Minibinder design against a fungal LAGLIDADG protein

The target was a fungal homing endonuclease LAGLIDADG domain-containing protein.

Target sequence: MIQKEIKNGSLSRKKGINAYVLTINNYNGLIFLISMINGNMRTPKIYSLYNLIDWLNFKEIHKKPTNNSPLDSNAWLSGYIEAEGHFSVKTTITSKNPKVECKFELSQRQIDHKGNNNLDFLEIIAKFFLSSIVAIRVKKPKSDYRIRTTSLNGNLILENYLNTFPLFGTKYLDYKDWIKVLDKFKSGQFKHKANIEEICLIKSGMNEARTMFTWNHLNKIYNLD

Starting binder: EKRFTIEIIIIENPDGRITIRLSIKLDGKEEIVFEQSIPSPKKFSLKQALEAFLRFFGISVSQ

The two are predicted to dock like this:
Amino acid sequence: MIQKEIKNGSLSRKKGINAYVLTINNYNGLIFLISMINGNMRTPKIYSLYNLIDWLNFKEIHKKPTNNSPLDSNAWLSGYIEAEGHFSVKTTITSKNPKVECKFELSQRQIDHKGNNNLDFLEIIAKFFLSSIVAIRVKKPKSDYRIRTTSLNGNLILENYLNTFPLFGTKYLDYKDWIKVLDKFKSGQFKHKANIEEICLIKSGMNEARTMFTWNHLNKIYNLD
Amino acid sequence: EKRFTIEIIIIENPDGRITIRLSIKLDGKEEIVFEQSIPSPKKFSLKQALEAFLRFFGISVSQ
């Protein structure tokens, strides 16, 4: 549906920068795009839409509030996780008491560049994961809010959500590795020596350490030709 | 008669992130309605960028 409406535009590559531009020049395309966005935003970015609606001053377009539906009712959170999420595996290996952690984390600037506070939508996300917000680097120019899953149940909520609305980019790969570790926590076997060694191996290829990237999961999302 | 241009701009940044920007130009003025980045190391993927754009508004192609 949306790909068909986008196909009516033109796709081009801009000179001087590494960018692609899809251009739409018709009234029906504008109305369609606004209708896709209006009522579907969840963050202070909505104020830029409101400025646009005020500027256009079209009689048929009215501002809708942020989307208040449950986070697990649509794909918004999976897009946010692809952008800002981090699948964390931590190991502290000693001869006696190895420690392993399997956590999901989100960090977001407290105040955006327009002065809007990001707290409200982050609190909704924290509650969804059975967690809370921690403010970090307080009184610094780049103060953040952090959400971190604190329980197996919080991690299972994330897994159930991403089974319904799968990740689609680089973080899909990190998520799949993270799930291998999470499975060991579900079984209670994460403290066996062979499992700890496997967890360390999985960690060594995740996130910033990843050197091999595959995109087969995108082919499942796009049922192409 | 008003002339407007809607642009969905997908920028591959040097730091390995893709910026997805929605802008509307009207009467010589530009409004950036939405902008968000996602990680995209080593290879630019138009499929990733388009899926990310839809997800930011609660839409998934697989749904």

Every structure and outcome here was computed, and none was measured.

Trial 1 changed the starting binder, the first template, by p.Ile8Phe, p.Ile32Pro, p.Leu50Met and p.Val61Asn. Binder Ile8 had rested against target Leu22, and Val61 against target Ile221 and Tyr222. Predicted affinity decreased. Phe8 kept its backbone pairing but lost the packing, and polar Asn61 only grazed the target, so reduced hydrophobic contact was a plausible cause.

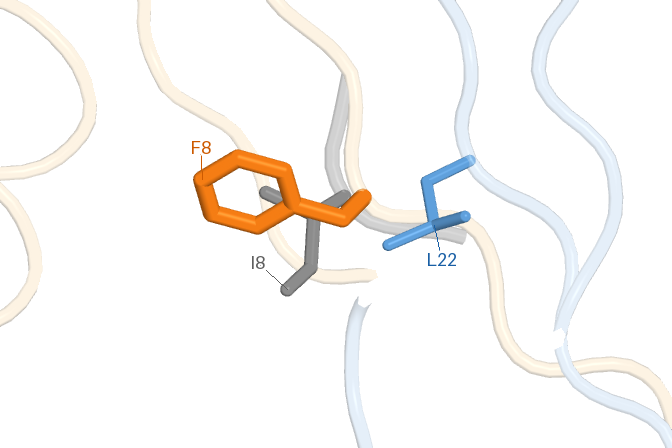
The p.Ile8Phe change beside target Leu22, with the old side chain gray, the new one orange and the target residue blue. In every panel, a dashed line is a polar contact in that particular model; some don't hold up in repeat predictions, and the text doesn't count them.

Trial 2 combined p.Lys29Gln, p.Leu54Ile, p.Arg55Met and p.Ser60Ala. In the binder helix, Leu54 had touched target Ile2, while Arg55 had hydrogen-bonded to target Ser78 and the Pro166 backbone. The modelled interface deteriorated. The binder shifted, with Met55 lying against target Ile221 and Tyr222. Methionine cannot donate arginine's hydrogen bonds, which may have contributed.

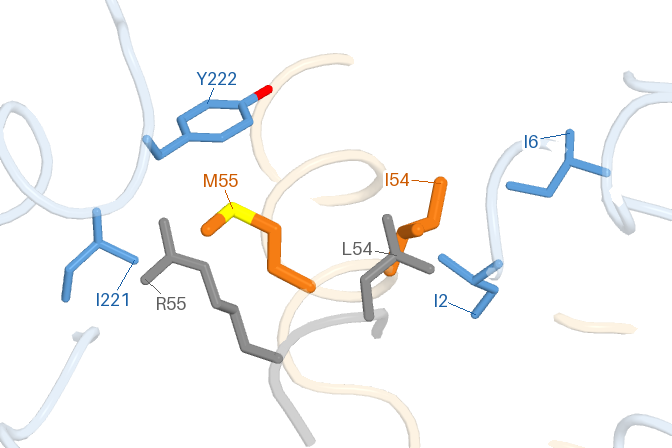
The p.Arg55Met and p.Leu54Ile changes near target Ile2, Ile6, Ile221 and Tyr222, with the old binder overlaid on the new pose.

Trial 3 introduced p.Phe4Tyr, p.Ile6Ala and p.Pro41Lys. On the binder's first strand, Phe4 and Ile6 had shared a patch around target Leu30; loop residue Pro41 had met target Thr170 and Phe213. The set was predicted to be advantageous and became the template. Tyr4 reached target Leu56 and Phe58, Ala6 kept only its backbone pairing, and Lys41 hydrogen-bonded to the target Glu208 backbone. The longer side chains perhaps outweighed the packing lost at position 6, though no change was tested alone.

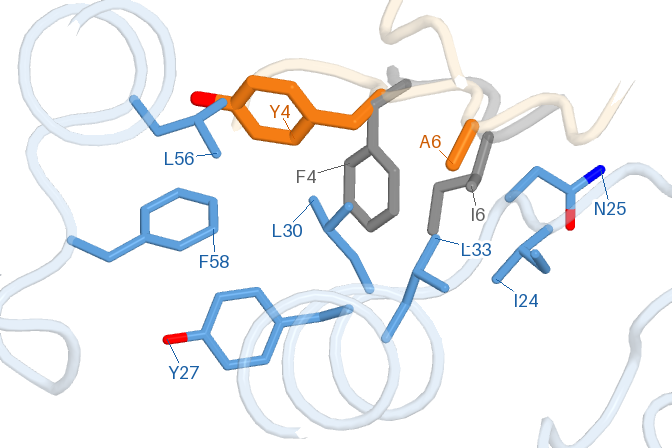
The p.Phe4Tyr and p.Ile6Ala changes among target Ile24, Leu30, Leu56 and Phe58.

Trial 4 tested p.Pro39Asn, p.Arg55Met and p.Ser62Ala. Binder Pro39 had contacted target Ala83, Ser62 had contacted target Ile221, and Arg55 still held its hydrogen bonds. The variant was inferior by the score. Met55 settled against target Ala75 and Phe168 without those bonds, again suggesting a role for arginine's polar tip.

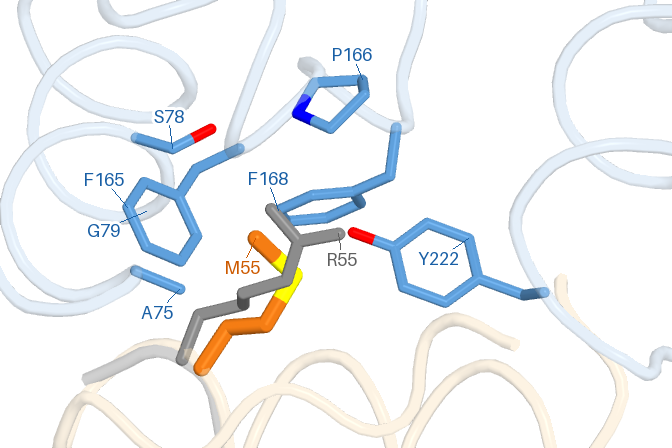
The p.Arg55Met change with target Ala75, Ser78, Pro166 and Phe168.

Trial 5 made p.Glu51Ile, p.Phe56Tyr and p.Val61Ala. From the binder helix, Glu51 had leaned on target Phe168 and Phe56 on target Gly79. Together the changes were predicted to weaken binding. Ile51 added contact with target Ile221, and the Tyr56 hydroxyl bonded to target Thr43. Losses elsewhere, including binder Val33 against target Leu52, may have outweighed these gains.

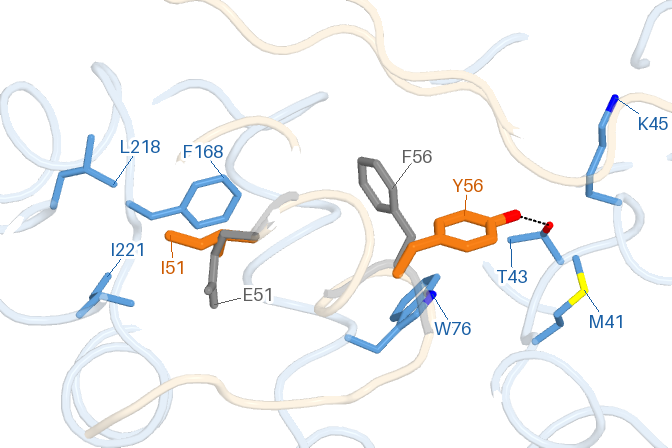
The p.Phe56Tyr and p.Glu51Ile changes near target Met41, Thr43, Phe168 and Ile221.

Trial 6 comprised p.Leu22Tyr, p.Glu31Asp and p.Ile59Thr. The original residues had lain against target Leu33, Trp55 and Met36, respectively. Predicted affinity decreased sharply. None of the replacements kept those contacts. Probably aspartate was too short, and tyrosine and threonine suited these nonpolar surfaces poorly.

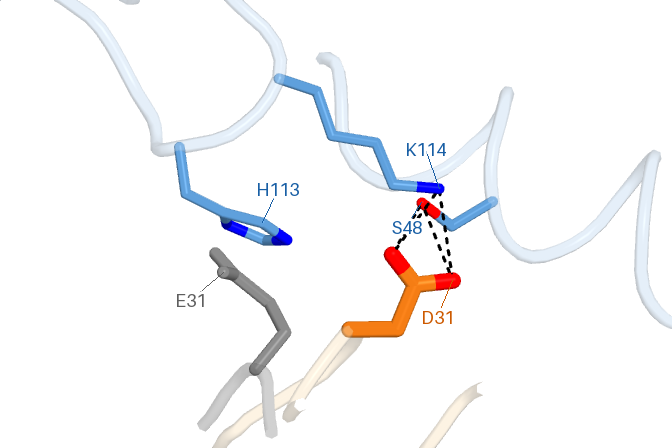
The p.Glu31Asp change near target Ser48, His113 and Lys114, with the old binder overlaid on the new pose.

Trial 7 brought in p.Ala6Met, p.Ile9Trp, p.Glu35Asp and p.Gln48Tyr. Binder Ala6 had paired with target Ile24, Ile9 had touched target Val21, and Gln48 had bonded to the target Phe168 backbone. The set was predicted to be tolerated, with no clear gain, and the template stayed. Met6 reached target Leu30 and Leu33 and Trp9 spread onto target Lys14 and Ala19, but Tyr48 lost the bond. Added packing and lost hydrogen bonds may have cancelled out.

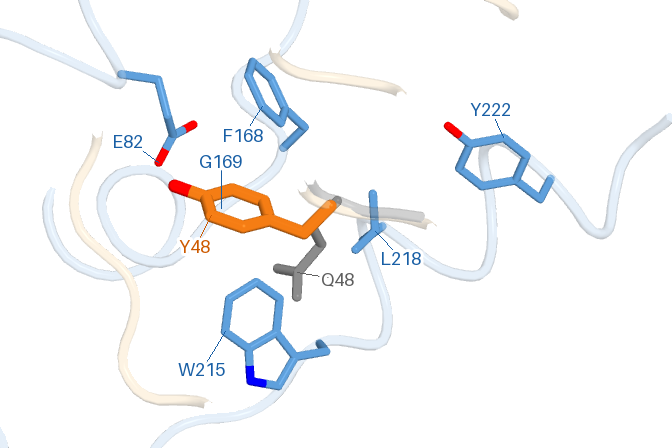
The p.Gln48Tyr change among target Phe168, Gly169 and Trp215.

Trial 8 applied p.Ile10Asp, p.Glu12Gln, p.Lys29Tyr and p.Gln36Glu. Binder Ile10 and Glu12 had paired with the target backbone at Tyr20 and Asn18, and Gln36 had bonded to target Glu84. The modelled interface deteriorated markedly. Both backbone pairings disappeared, although Glu36 formed a salt bridge with target Lys45. Aspartate is a poor strand former and may have frayed this end of the shared sheet.

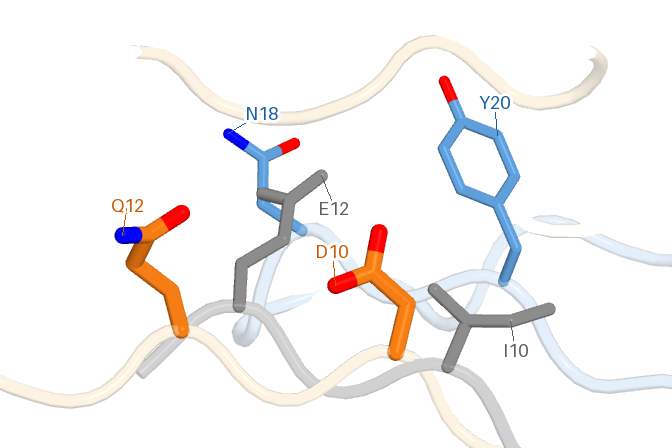
The p.Ile10Asp and p.Glu12Gln changes opposite target Asn18 and Tyr20.

Trial 9 joined p.Ala6Val, p.Glu7Arg, p.Ile24Tyr and p.Phe57Leu. Binder Ile24, on the second strand, had sat against target Leu52 and Trp55, and helical Phe57 against target Ile37 and Met41. This combination was predicted to be damaging. Tyr24 kept the same partners and Val6 gained target Leu30, but Leu57 no longer reached target Met41, and binder Leu22 lost target Leu33. Disturbed hydrophobic packing was a possible cause.

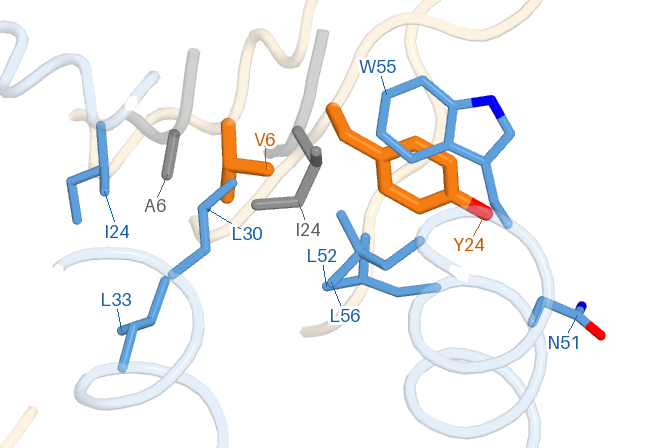
The p.Ala6Val and p.Ile24Tyr changes with target Ile24, Leu30, Leu52 and Trp55.

Trial 10 carried p.Ile10Leu, p.Lys29Met and p.Lys42Trp. Binder Lys29 had touched target Trp55, and loop residue Lys42 had lain along target Phe213 and Trp215. By the score, the variant was far inferior. Trp42 kept only target Trp215, while Leu10 stayed paired and Met29 added target Asn51. These modest differences did not explain so large a drop.

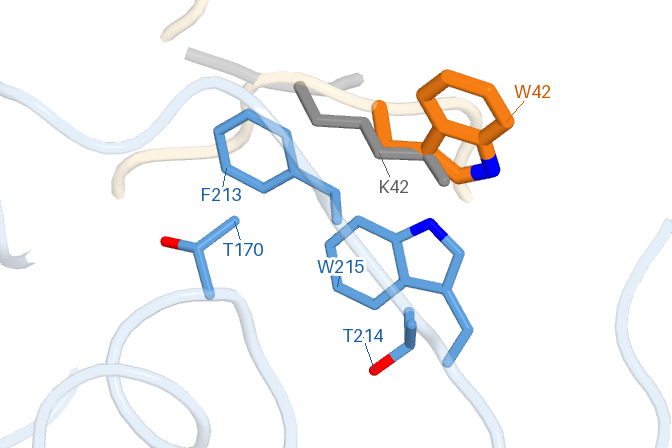
The p.Lys42Trp change beside target Phe213 and Trp215.

Trial 11 examined p.Leu22Tyr, p.Gln36Lys, p.Lys47Leu and p.Ser62Val. Binder Gln36, on the third strand, had bonded to target Glu84, and Leu22 had touched target Leu33. The changes were predicted to weaken binding greatly. Lys36 formed a salt bridge with target Glu84 but sat close to target Lys45, whose bond to the binder Glu35 backbone vanished. Tyr22 kept its contact this time, while binder Phe53 lost target Leu33. Charge repulsion and crowding were both plausible.

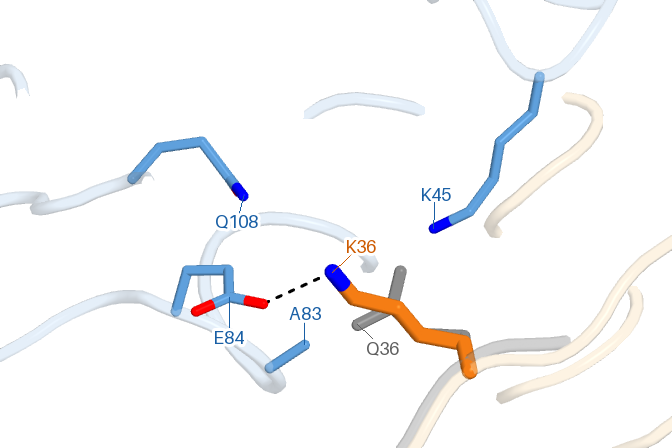
The p.Gln36Lys change near target Lys45, Ala83 and Glu84.

Trial 12 involved p.Ala6Val, p.Val33Gln and p.Pro39Glu. On the binder's third strand, Val33 had nestled against target Leu49 and Leu52, and Pro39 against target Ala83. A large decrease in predicted affinity followed. Val6 added packing against target Ile24, but Gln33 made no lasting contact and Glu39 merely brushed the target near Glu82. Polar side chains were probably poor substitutes at these nonpolar contacts.

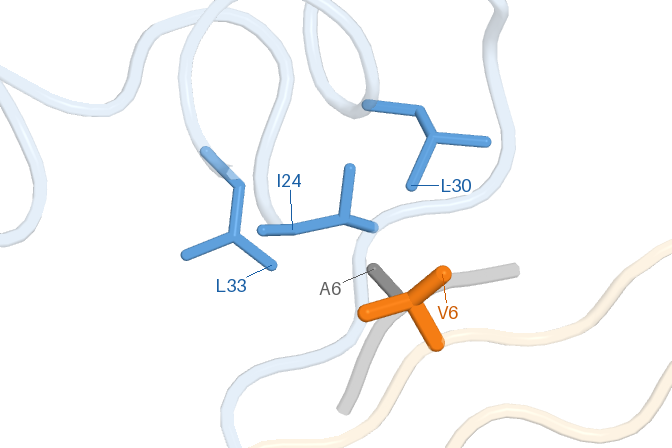
The p.Ala6Val change with target Ile24, Leu30 and Leu33.

Trial 13 introduced p.Lys42Asp, p.Phe44Asn and p.Phe56Lys. Binder Phe44 and Phe56 had covered target Gly169 and Gly79, respectively. The set was predicted to be severely damaging. The binder moved, Asn44 and Lys56 made only glancing contacts, and Asp42 lost target Phe213. Aromatic rings can lie flat over glycine, a fit the polar replacements probably could not reproduce.

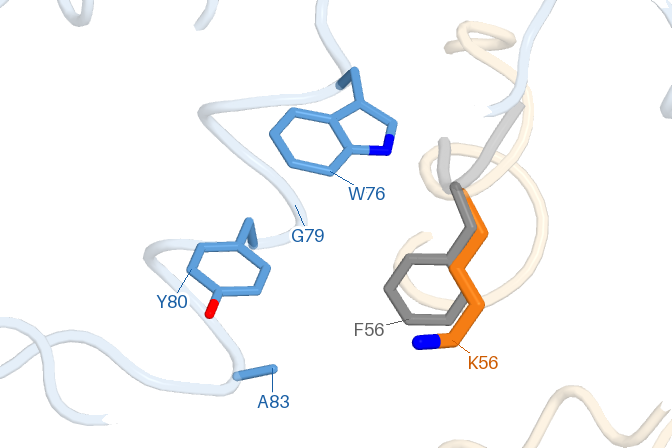
The p.Phe56Lys change near target Trp76, Gly79, Tyr80 and Ala83.

Trial 14 combined p.Ala6Ser, p.Ile8Tyr, p.Glu12Gly and p.Glu35Tyr. The first three positions had paired with the target strand, and the binder Glu35 backbone had bonded to target Lys45. The modelled interface deteriorated substantially. Strand pairing survived, but the binder adopted a different pose, with Tyr8 against target Phe32 and Leu33 and Tyr35 against target Gly79 and Phe168. The bulky rings may have forced this rearrangement.

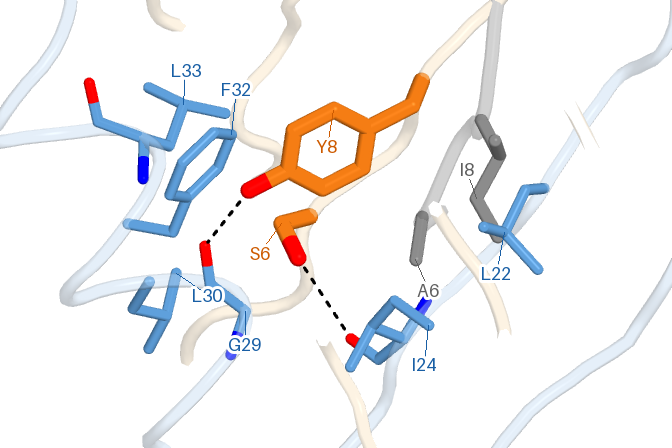
The p.Ile8Tyr and p.Ala6Ser changes near target Leu22, Ile24, Phe32 and Leu33, with the old binder overlaid on the new pose.

Trial 15 tested p.Glu7Arg, p.Leu26Lys, p.Glu31Met and p.Gln48Asp. Binder Glu7 had touched target Val21, Leu26 and Glu31 had met target Trp55, and Gln48 had rested on target Trp215 and Leu218. Predicted affinity increased, and the variant became the template. Lys26 kept its packing and bonded to the target Trp55 backbone, Met31 covered target Asn51, Leu52 and Trp55, and Asp48 gained a side-chain bond to target Tyr222. Arg7 kept the same partner. Fuller coverage of the target helix and the new bonds probably helped, though their shares could not be separated.

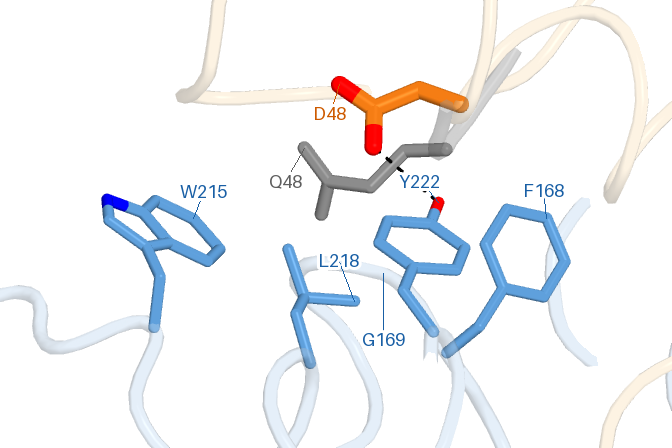
The p.Gln48Asp change among target Phe168, Trp215, Leu218 and Tyr222.

The best design carried the changes of trials 3 and 15 and was far superior to the starting binder by the score, with a confidently predicted interface.

Final binder: EKRYTARIIIIENPDGRITIRLSIKKDGKEMIVFEQSIPSKKKFSLKDALEAFLRFFGISVSQ

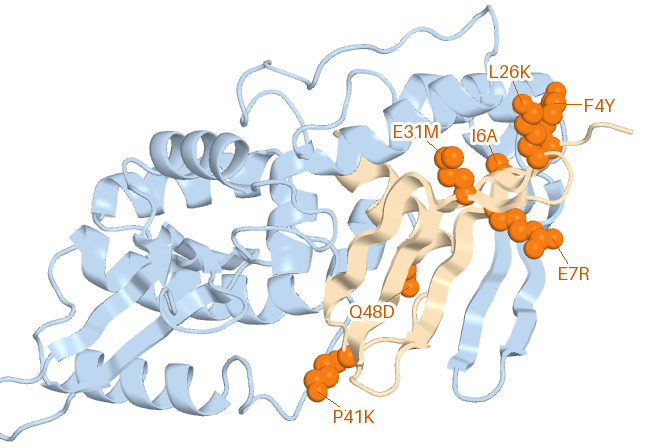
The final complex, with the target pale blue, the binder pale orange and side chains that differ from the start as orange spheres.

The predictions favored a binder strand whose positions 6, 8, 10 and 12 paired with the target backbone from Ile24 to Asn18, with alanine sufficient at 6 and isoleucine retained at 8 and 10. They favored nonpolar side chains at binder positions 22, 24, 31 and 33, facing target Leu33, Leu49, Leu52 and Trp55. In the binder helix, the preferred designs kept phenylalanines at 53, 56 and 57 and a hydrogen-bonding arginine at 55. Tyrosine at 4, lysines able to both pack and bond at 26 and 41, and aspartate at 48 belonged to the favored sets, although all were tested only in groups.

The predictions disfavored sets that broke the strand pairing, put tyrosine at binder position 8 or 22, replaced binder Val33 or Phe56 with polar residues, or brought a positive charge near target Lys45. New contacts alone did not ensure a better modelled interface.